Biochemist: The target is N-(5'-phosphoribosyl)anthranilate isomerase from Rhodobacterales: MAILPAHITPDRWLAQIFASQEAMGGDVVKRKIRDVERLVGRDAFVSAAARRGFQVVENDRHFVIFCNGQPIRRVR

The starting antibody Fv, with heavy (HC) and light (LC) chains each numbered sequentially, is: VH: QVQLVQSGAEVKKPGASVKVSCKASGYTFTDSYMHWVRQAPGQGLEWMGRINPDFDSTKYAPRLQDRVTMTRDTSTSTVYMELSSLRSEDTAVYYCARSEPNGIAYWGQGTTVTVSS VL: DVVMTQSPLSLPVTLGQPASISCKSSQSLLYEGDINALNWFQQRPGQSPRRLIYWASERDSGVPDRFSGSGSGTDFTLKISRVEAEDVGVYYCMQMYNGLQTFGQGTRLEIK

Co-folded model of the target and the binder:
């Protein structure tokens, strides 16, 4: 999650999420909604997740990205 | 300043277990995966697994998954790797390594584990 | 399981000359068209490994520009345009496809 360069392109920022070892490994990734909207925009982010078949939910100040094709089931 | 400080050298007998610690400082502990990689004397690098300290989730190398356990303590910013049923071929330097999204980036100093009868 | 095969395993080089190290993967590491799940590391004698290259071709911060990575899919190359004395060590490729990591066997670079 560290911010590396002073100006990073939206495509490169998206790659740090969706071409990350977390995403490649099917893990769950959490990102601040404010950062997503400021750096890439909500629509670009949602499209990137959708292209990969990943489900995304909002919780409080975060997006939670499920980087796999498995169903999400609400337990409570 | 980012640091990964590992516990000291260990000497073990075959059949025993070893638990190596890796204390992280200088960054937010839960923001990064921690990996474990080992290197037998004169040999190459072997990835053992990683832990996501935020969700306490793990993934292990298939060859080791029956013998390795990784845990963390967020209150001390410490990751642990435990390897059970030790054999002489487990003699190696064990590294913890912090990842970035694009791969393993920063490495600890290494911990030598010697397994001998 | 993804197998990573490096060649050569031993690479003696004259100072100032180029060096080239090959890494081949048993399956494609190509992700999203132009991102390959491959890293290169350098391990100097007596030291912990250091990352040189990520995503097959992106140089890590602080890595001299004489190091470059190329390749896609299954075939990858690390090049050093002019070998310096400090480049002595073992070089590893590592795949990170599917969230599992596998290192190549290593290539020992020596000054002859």
């Amino acid at each position: 999650m560290a911010i590396l360069p002073a100006h990073i392109t939206p495509d490169r920022w998206l790659a740090q999420i969706f071409a990350s070892q977390e995403a490649m490994g099917g893990d769950v990734v959490k990102r601040k909604i404010r950062d997503v909207e400021r750096l890439v925009g909500r629509d670009a982010f949602v499209s990137a997740a959708a292209r990969r078949g990943f489900q995304v939910v909002e919780n409080d100040r975060h997006f939670v990205i499920f980087c796999n094709g498995q169903p999400i089931r609400r337990v409570r | 300043q980012v640091q990964l400080v590992q516990s000291g050298a260990e000497v073990k007998k075959p059949g025993a277990s070893v638990k190596v610690s890796c204390k992280a400082s200088g960054y937010t502990f839960t923001d990064s995966y921690m990996h474990w990689v080992r290197q037998a004397p004169g040999q190459g690098l072997e990835w053992m697994g990683r832990i996501n300290p935020d969700f306490d989730s793990t993934k292990y190398a298939p060859r080791l998954q029956d013998r390795v356990t990784m845990t963390r303590d967020t209150s001390t910013s410490t990751v642990y790797m435990e390897l059970s049923s030790l054999r002489s071929e487990d003699t190696a330097v064990y590294y913890c390594a912090r990842s970035e999204p694009n791969g393993i980036a920063y490495w600890g100093q290494g911990t030598t584990v010697t397994v001998s009868s | 399981d993804v197998v990573m095969t490096q060649s050569p395993l031993s690479l003696p080089v004259t100072l100032g000359q180029p060096a080239s190290i090959s890494c081949k993967s048993s399956q494609s590491l190509l992700y999203e068209g132009d991102i390959n799940a491959l890293n290169w590391f350098q391990q100097r004698p007596g030291q912990s490994p250091r990352r040189l290259i990520y995503w097959a071709s992106e140089r890590d911060s602080g890595v001299p520009d004489r190091f470059s990575g190329s390749g896609s899919g299954t075939d990858f190359t690390l090049k050093i345009s002019r070998v310096e004395a400090e480049d002595v060590g073992v070089y590893y490729c590592m795949q990170m496809y599917n969230g599992l990591q596998t290192f190549g066997q290593g290539t020992r670079l020596e000054i002859k």

Structural biologist: All structures and binding outcomes here are predictions, with no measurements behind them.

Biochemist: For the first trial, identify the impact of HC S99T, LC Y31L and LC M96N on binding strength.

Structural biologist: Predicted binding strength decreases sharply. In the starting design, HC S99 hydrogen-bonds to target Q21, LC Y31 rests against target A19 and M24, and LC M96 against target Q21 and M24. The variant cannot be placed reliably, so I can't say which swap does the damage. The starting design remains the incumbent.

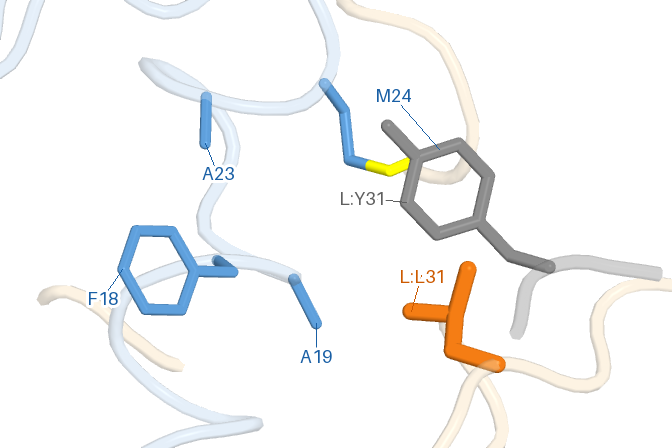
LC Y31L beside target F18, A19, A23 and M24, with the old side chain gray, the new one orange and target residues blue. Each close-up shows one of several predicted models, with close polar atoms joined by dashes; the text goes by what most predictions agree on, which may be fewer bonds.

Biochemist: Does the LC E58D variant bind more tightly than the incumbent?

Structural biologist: No, it is predicted to bind about as tightly. Aspartate is shorter than glutamate but keeps the salt bridge to target R12, so either acid seems to serve. Elsewhere, HC S99 loses its hydrogen bond to target Q21. The swap is not kept.

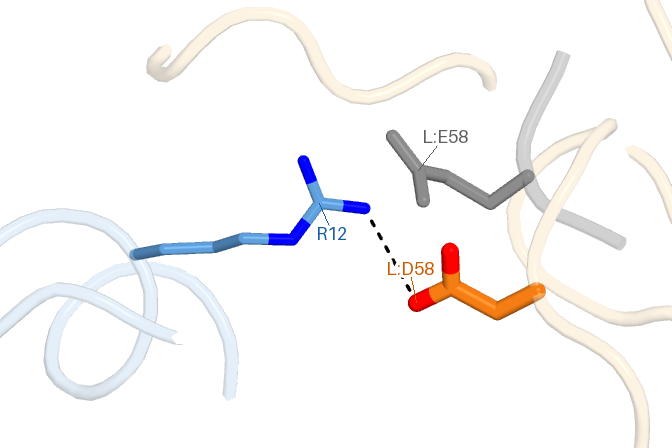
LC E58D beside target R12.

Biochemist: What do HC S57T, LC E32G and LC M96A do to the strength of the complex?

Structural biologist: Nothing notable in the prediction, so the incumbent stays. HC position 57 only grazes target D27 either way. LC G32 gives up the salt bridge to target R52, and LC A96 trades packing against target Q21 and M24 for a backbone hydrogen bond to Q21. That glutamine also gains a hydrogen bond from LC Q101 while losing those from HC H35, S99 and E100. The new bonds may offset the losses.

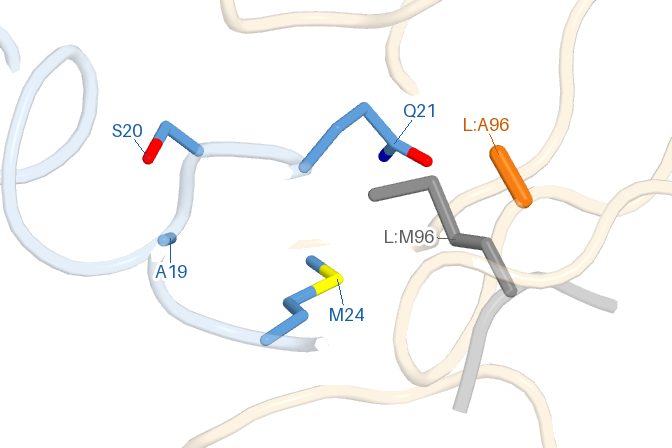
LC M96A with target A19, S20, Q21 and M24.

Biochemist: Claim: HC Y33F, LC A37F and LC Q101M make a better binder than the incumbent. Agree or disagree?

Structural biologist: Disagree; the variant is predicted to bind worse and is dropped. HC Y33 lies against target Q21, E22 and D27 and hydrogen-bonds to D27, LC A37 meets target M24, and LC Q101 brushes target Q21. Losing the tyrosine hydroxyl or crowding target M24 could each hurt, but there is no dependable pose to decide between them.

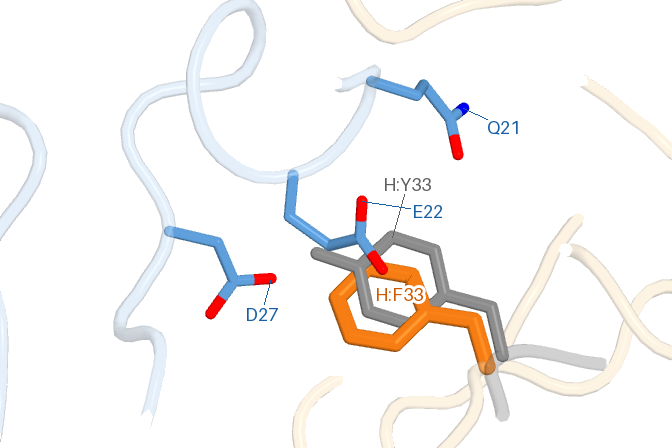
HC Y33F with target Q21, E22 and D27.

Biochemist: What verdict would you give HC D31S with HC H35I?

Structural biologist: Very unfavourable; computed binding goes far down, and neither swap is kept. HC D31 touches target M1, and HC H35 hydrogen-bonds to target Q21. An isoleucine side chain cannot make that bond, which is a plausible cause, though the swaps come together and the variant's placement is uncertain.

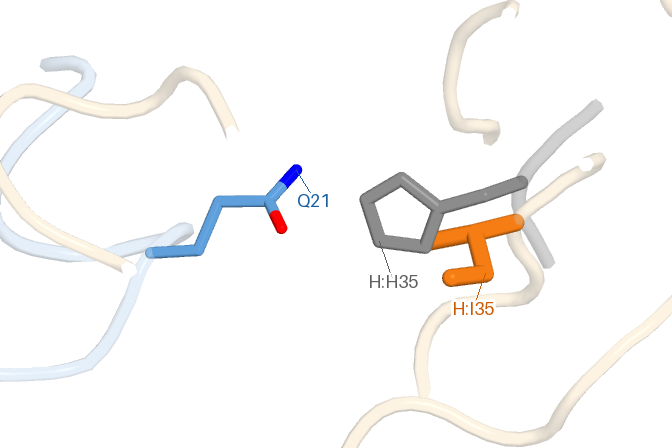
HC H35I beside target Q21.

Biochemist: Identify the impact of HC D54S, HC D56G and LC G33Y.

Structural biologist: Predicted binding strength is essentially unaffected, and the incumbent stands. HC S54 loses the aspartate's salt bridge to target K30, while HC position 56 has no lasting contact before or after. LC Y33 reaches target D11 and A15, which glycine leaves alone. Added packing on that helix may balance the lost charge pair.

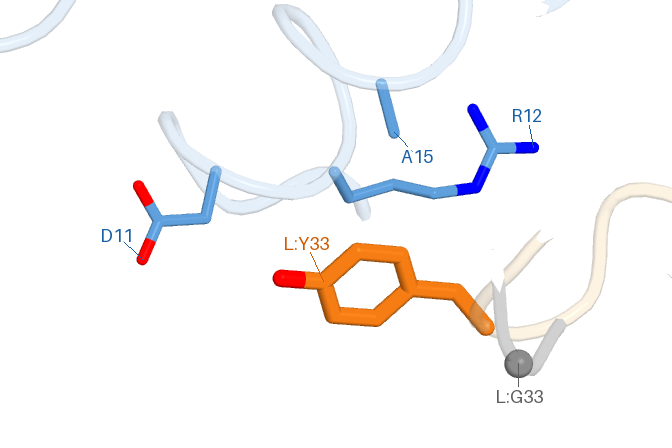
LC G33Y with target D11, R12 and A15, the old binder laid onto the new pose.

Biochemist: Does the variant with HC Y33R and HC G103Q bind more tightly than the incumbent?

Structural biologist: No, less tightly by prediction, so it is set aside. It removes the tyrosine that contacts target Q21, E22 and D27, and adds a side chain where HC G103 skims Q21. Either could disturb the fit around that glutamine, but the new contacts are too uncertain to read.

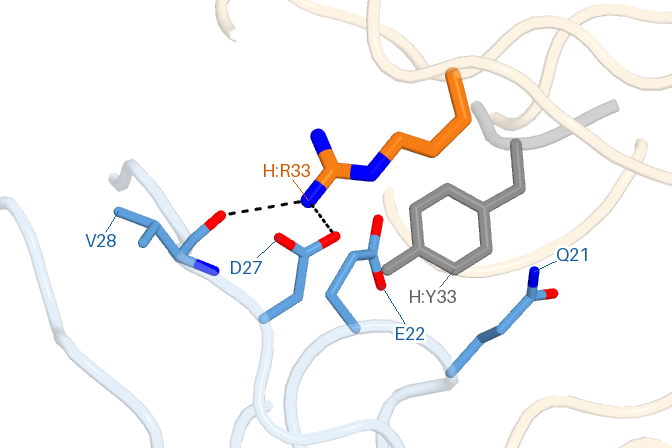
HC Y33R with target Q21, E22, D27 and V28.

Biochemist: What does HC S99G do to the strength of the complex?

Structural biologist: It is predicted to strengthen it. The serine's hydrogen bond to target Q21 disappears and glycine hardly touches that residue, but the backbone of HC G103 now bonds to it. My inference is that the extra room or flexibility lets CDR-H3 settle better around the glutamine. This variant becomes the incumbent.

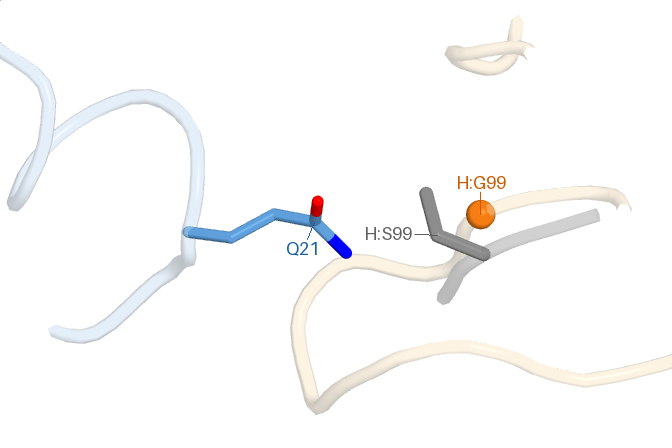
HC S99G beside target Q21.

Biochemist: Claim: HC N52T with LC G99S improves on the incumbent. Agree or disagree?

Structural biologist: Disagree; modelled binding is far worse, and both are discarded. HC N52 hydrogen-bonds to target D27, and LC G99 lightly touches target Q21, M24 and G25. Threonine might not reach the aspartate, or serine might not fit where glycine does. Without a trustworthy pose, both remain guesses.

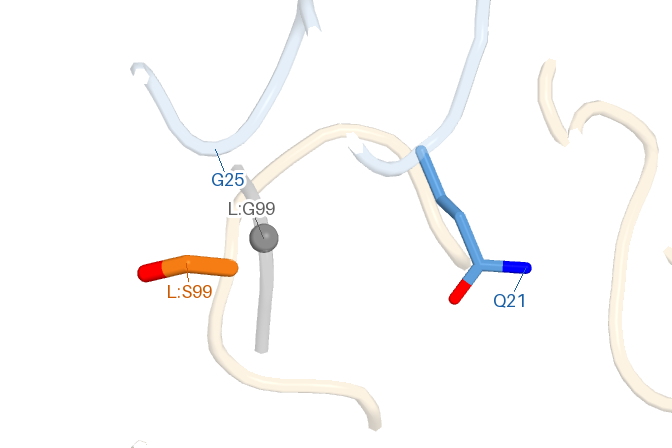
LC G99S with target Q21 and G25, the variant laid onto the earlier design's pose.

Biochemist: What is your verdict on LC E32Y, LC M96S and LC N98V?

Structural biologist: Unfavourable; predicted binding falls steeply, so the incumbent holds. LC E32 forms a salt bridge with target R52, LC M96 leans on target Q21, and LC N98 grazes target M24 and G25. The variant has no reliable pose. LC positions 32 and 96 tolerate other swaps in the third trial, so losing their original contacts does not by itself explain this result.

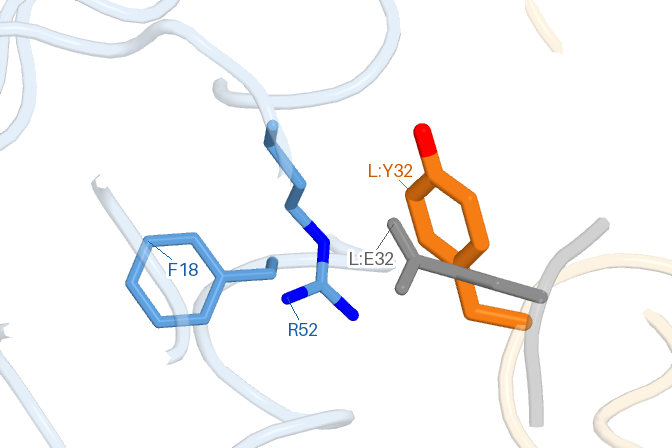
LC E32Y with target F18 and R52.

Biochemist: Identify the impact of HC E100L, LC G33M and LC I35L.

Structural biologist: Predicted binding strength increases, and all three join the incumbent. HC L100 keeps the backbone hydrogen bond to target Q21. LC M33, replacing a glycine with no steady contact, lies against target D11, R12 and A15 and makes a backbone hydrogen bond to R12. LC position 35 shifts from target A19 to R12, A15 and Q16.

Nearby, LC Y31 gains packing with target F18 and a hydrogen bond to target R52, and LC W55 meets target A19, although LC A37 leaves target M24. Fuller coverage of the helix probably helps, but no single swap can take the credit.

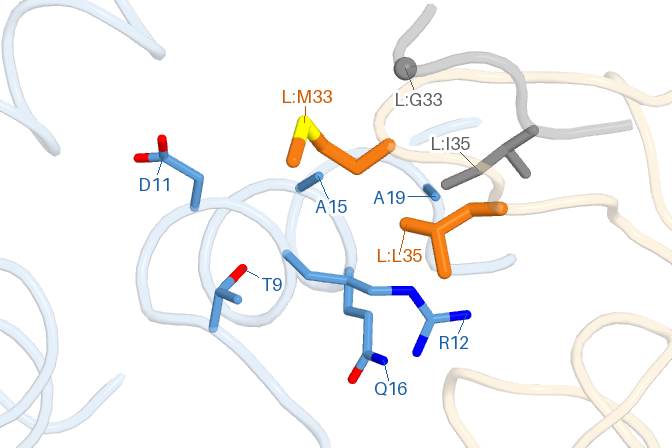
LC I35L and LC G33M with target T9, D11, R12, A15, Q16 and A19.

Biochemist: Does the variant with HC R50K and HC S57E bind more tightly than the incumbent?

Structural biologist: No, it is expected to bind far less tightly, and is not kept. Both original residues make only marginal contact with target D27 in this incumbent, and the variant cannot be positioned confidently, so the contacts leave the drop unexplained. Repulsion between the new glutamate and target D27 is one possibility.

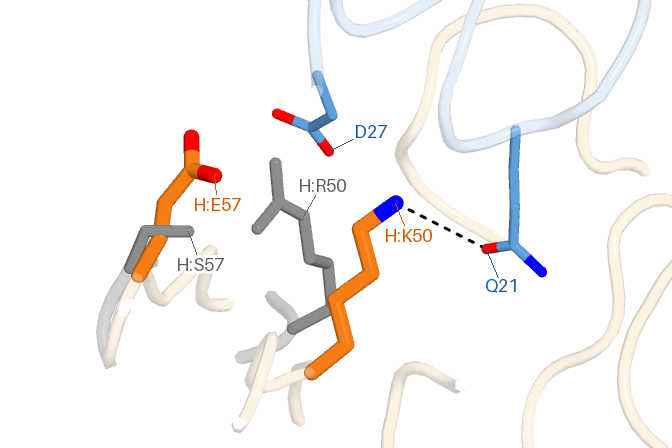
HC R50K and HC S57E with target Q21 and D27.

Biochemist: What do LC Y31G and LC E32D do to the strength of the complex?

Structural biologist: They strengthen it in the prediction, and both are carried forward. LC Y31 covers target F18, A19 and M24 and hydrogen-bonds to target R52, whereas glycine merely brushes M24. LC E32 forms salt bridges with target R51 and R52; aspartate keeps the R52 bridge and nestles against target F18, A19 and R52.

HC P101 gains target Q16, LC A37 regains target M24, LC M33 exchanges target R12 for L14, and LC L35 leaves target A15. Removing the ring may let the shorter acid move in, though neither swap is tried alone.

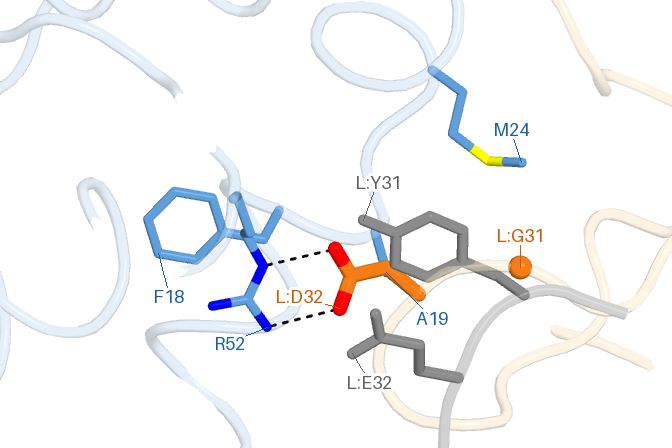
LC E32D and LC Y31G with target F18, A19, M24 and R52, the old binder laid onto the new pose.

Biochemist: Claim: HC Y33N with LC G31I gives a better binder. Agree or disagree?

Structural biologist: Disagree; computed binding is worse, and the incumbent stays. HC N33 scarcely reaches target E22, giving up the tyrosine's packing against target Q21 and E22 and its hydrogen bond to target D27. HC N52 loses its bond to D27 too. LC I31 contacts target A19 and M24, but LC D32 leaves target F18. Gains elsewhere, including HC F55 against target K30, apparently don't compensate.

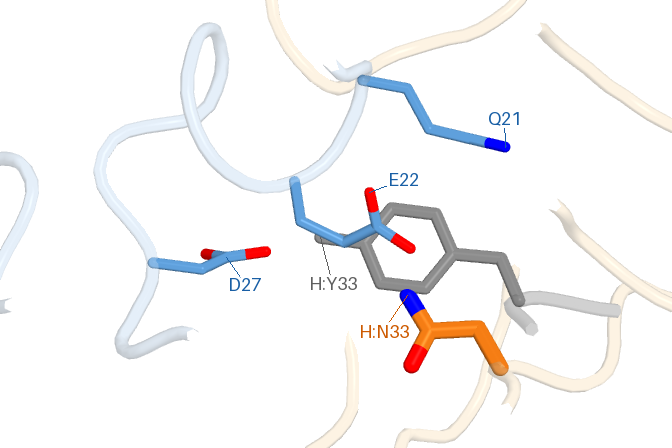
HC Y33N with target Q21, E22 and D27.

Biochemist: What verdict would you give HC H35A?

Structural biologist: Strongly unfavourable; predicted binding goes far down, and the swap is rejected. Alanine loses the histidine's hydrogen bond to target Q21 and offers no contact in return. HC N52 also loses its bond to target D27, and LC D32 its packing against target R52. This lone swap suggests that the histidine both holds the glutamine and helps seat the wider interface.

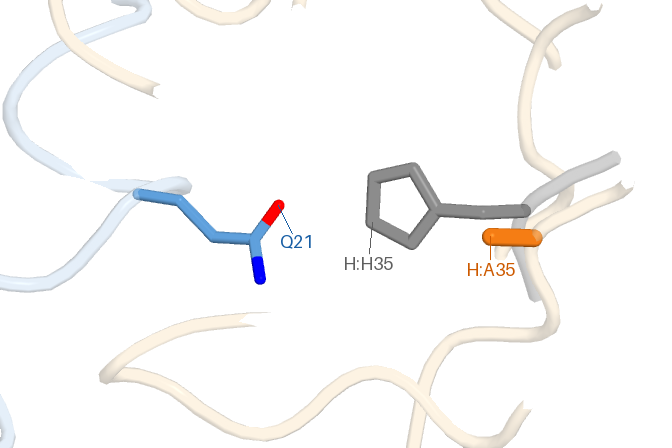
HC H35A beside target Q21.

Biochemist: Identify the impact of HC Y33R on its own.

Structural biologist: Predicted binding strength decreases, so the tyrosine stays. Arginine still lies against target E22, forms salt bridges with target E22 and D27, and hydrogen-bonds to the backbone of target V28. But packing against target Q21 goes, as do the bonds from HC H35 to Q21 and HC N52 to D27, and LC D32's packing against target R52. LC Q101 gains a bond to target Q21. Complementary charge seems a poor substitute for the tyrosine's fit.

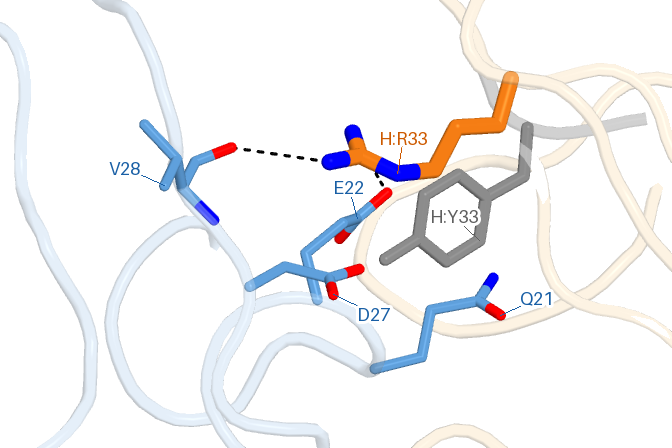
HC Y33R beside target Q21, E22, D27 and V28.

Biochemist: Which design comes out best overall?

Structural biologist: The one carrying HC S99G and E100L with LC Y31G, E32D, G33M and I35L. It is predicted to bind far better than the start, with moderate confidence in its modelled interface. Its sequence is: VH: QVQLVQSGAEVKKPGASVKVSCKASGYTFTDSYMHWVRQAPGQGLEWMGRINPDFDSTKYAPRLQDRVTMTRDTSTSTVYMELSSLRSEDTAVYYCARGLPNGIAYWGQGTTVTVSS VL: DVVMTQSPLSLPVTLGQPASISCKSSQSLLGDMDLNALNWFQQRPGQSPRRLIYWASERDSGVPDRFSGSGSGTDFTLKISRVEAEDVGVYYCMQMYNGLQTFGQGTRLEIK

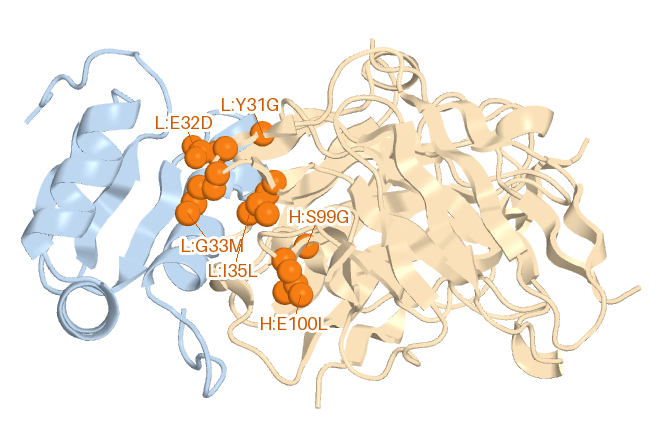
The whole final complex, target pale blue and binder pale orange, with side chains that differ from the start as orange spheres.

Biochemist: So what does this target want from a binder?

Structural biologist: The predictions favour a close fit around target Q21: histidine at HC 35 to hydrogen-bond to it, tyrosine at HC 33 to flank it while bonding to target D27, and backbone bonds from HC 100, 101 and 103, with glycine at HC 99. Beside this, the best design keeps HC R50 and N52 as charged and polar partners for target D27, and HC F55 against target V28.

Along the target helix from D11 to A19, they favour nonpolar packing from LC M33, L35 and W55, together with glycine at LC 31 and a short acid at LC 32 facing target R52. Either acid at LC 58 suits target R12.

They disfavour replacing HC H35 or Y33, even when the replacement adds salt bridges. Swaps at HC 50 and 52, an acid at HC 57, and side chains in place of HC G103 or LC G99 also look risky, though each appears only in combination.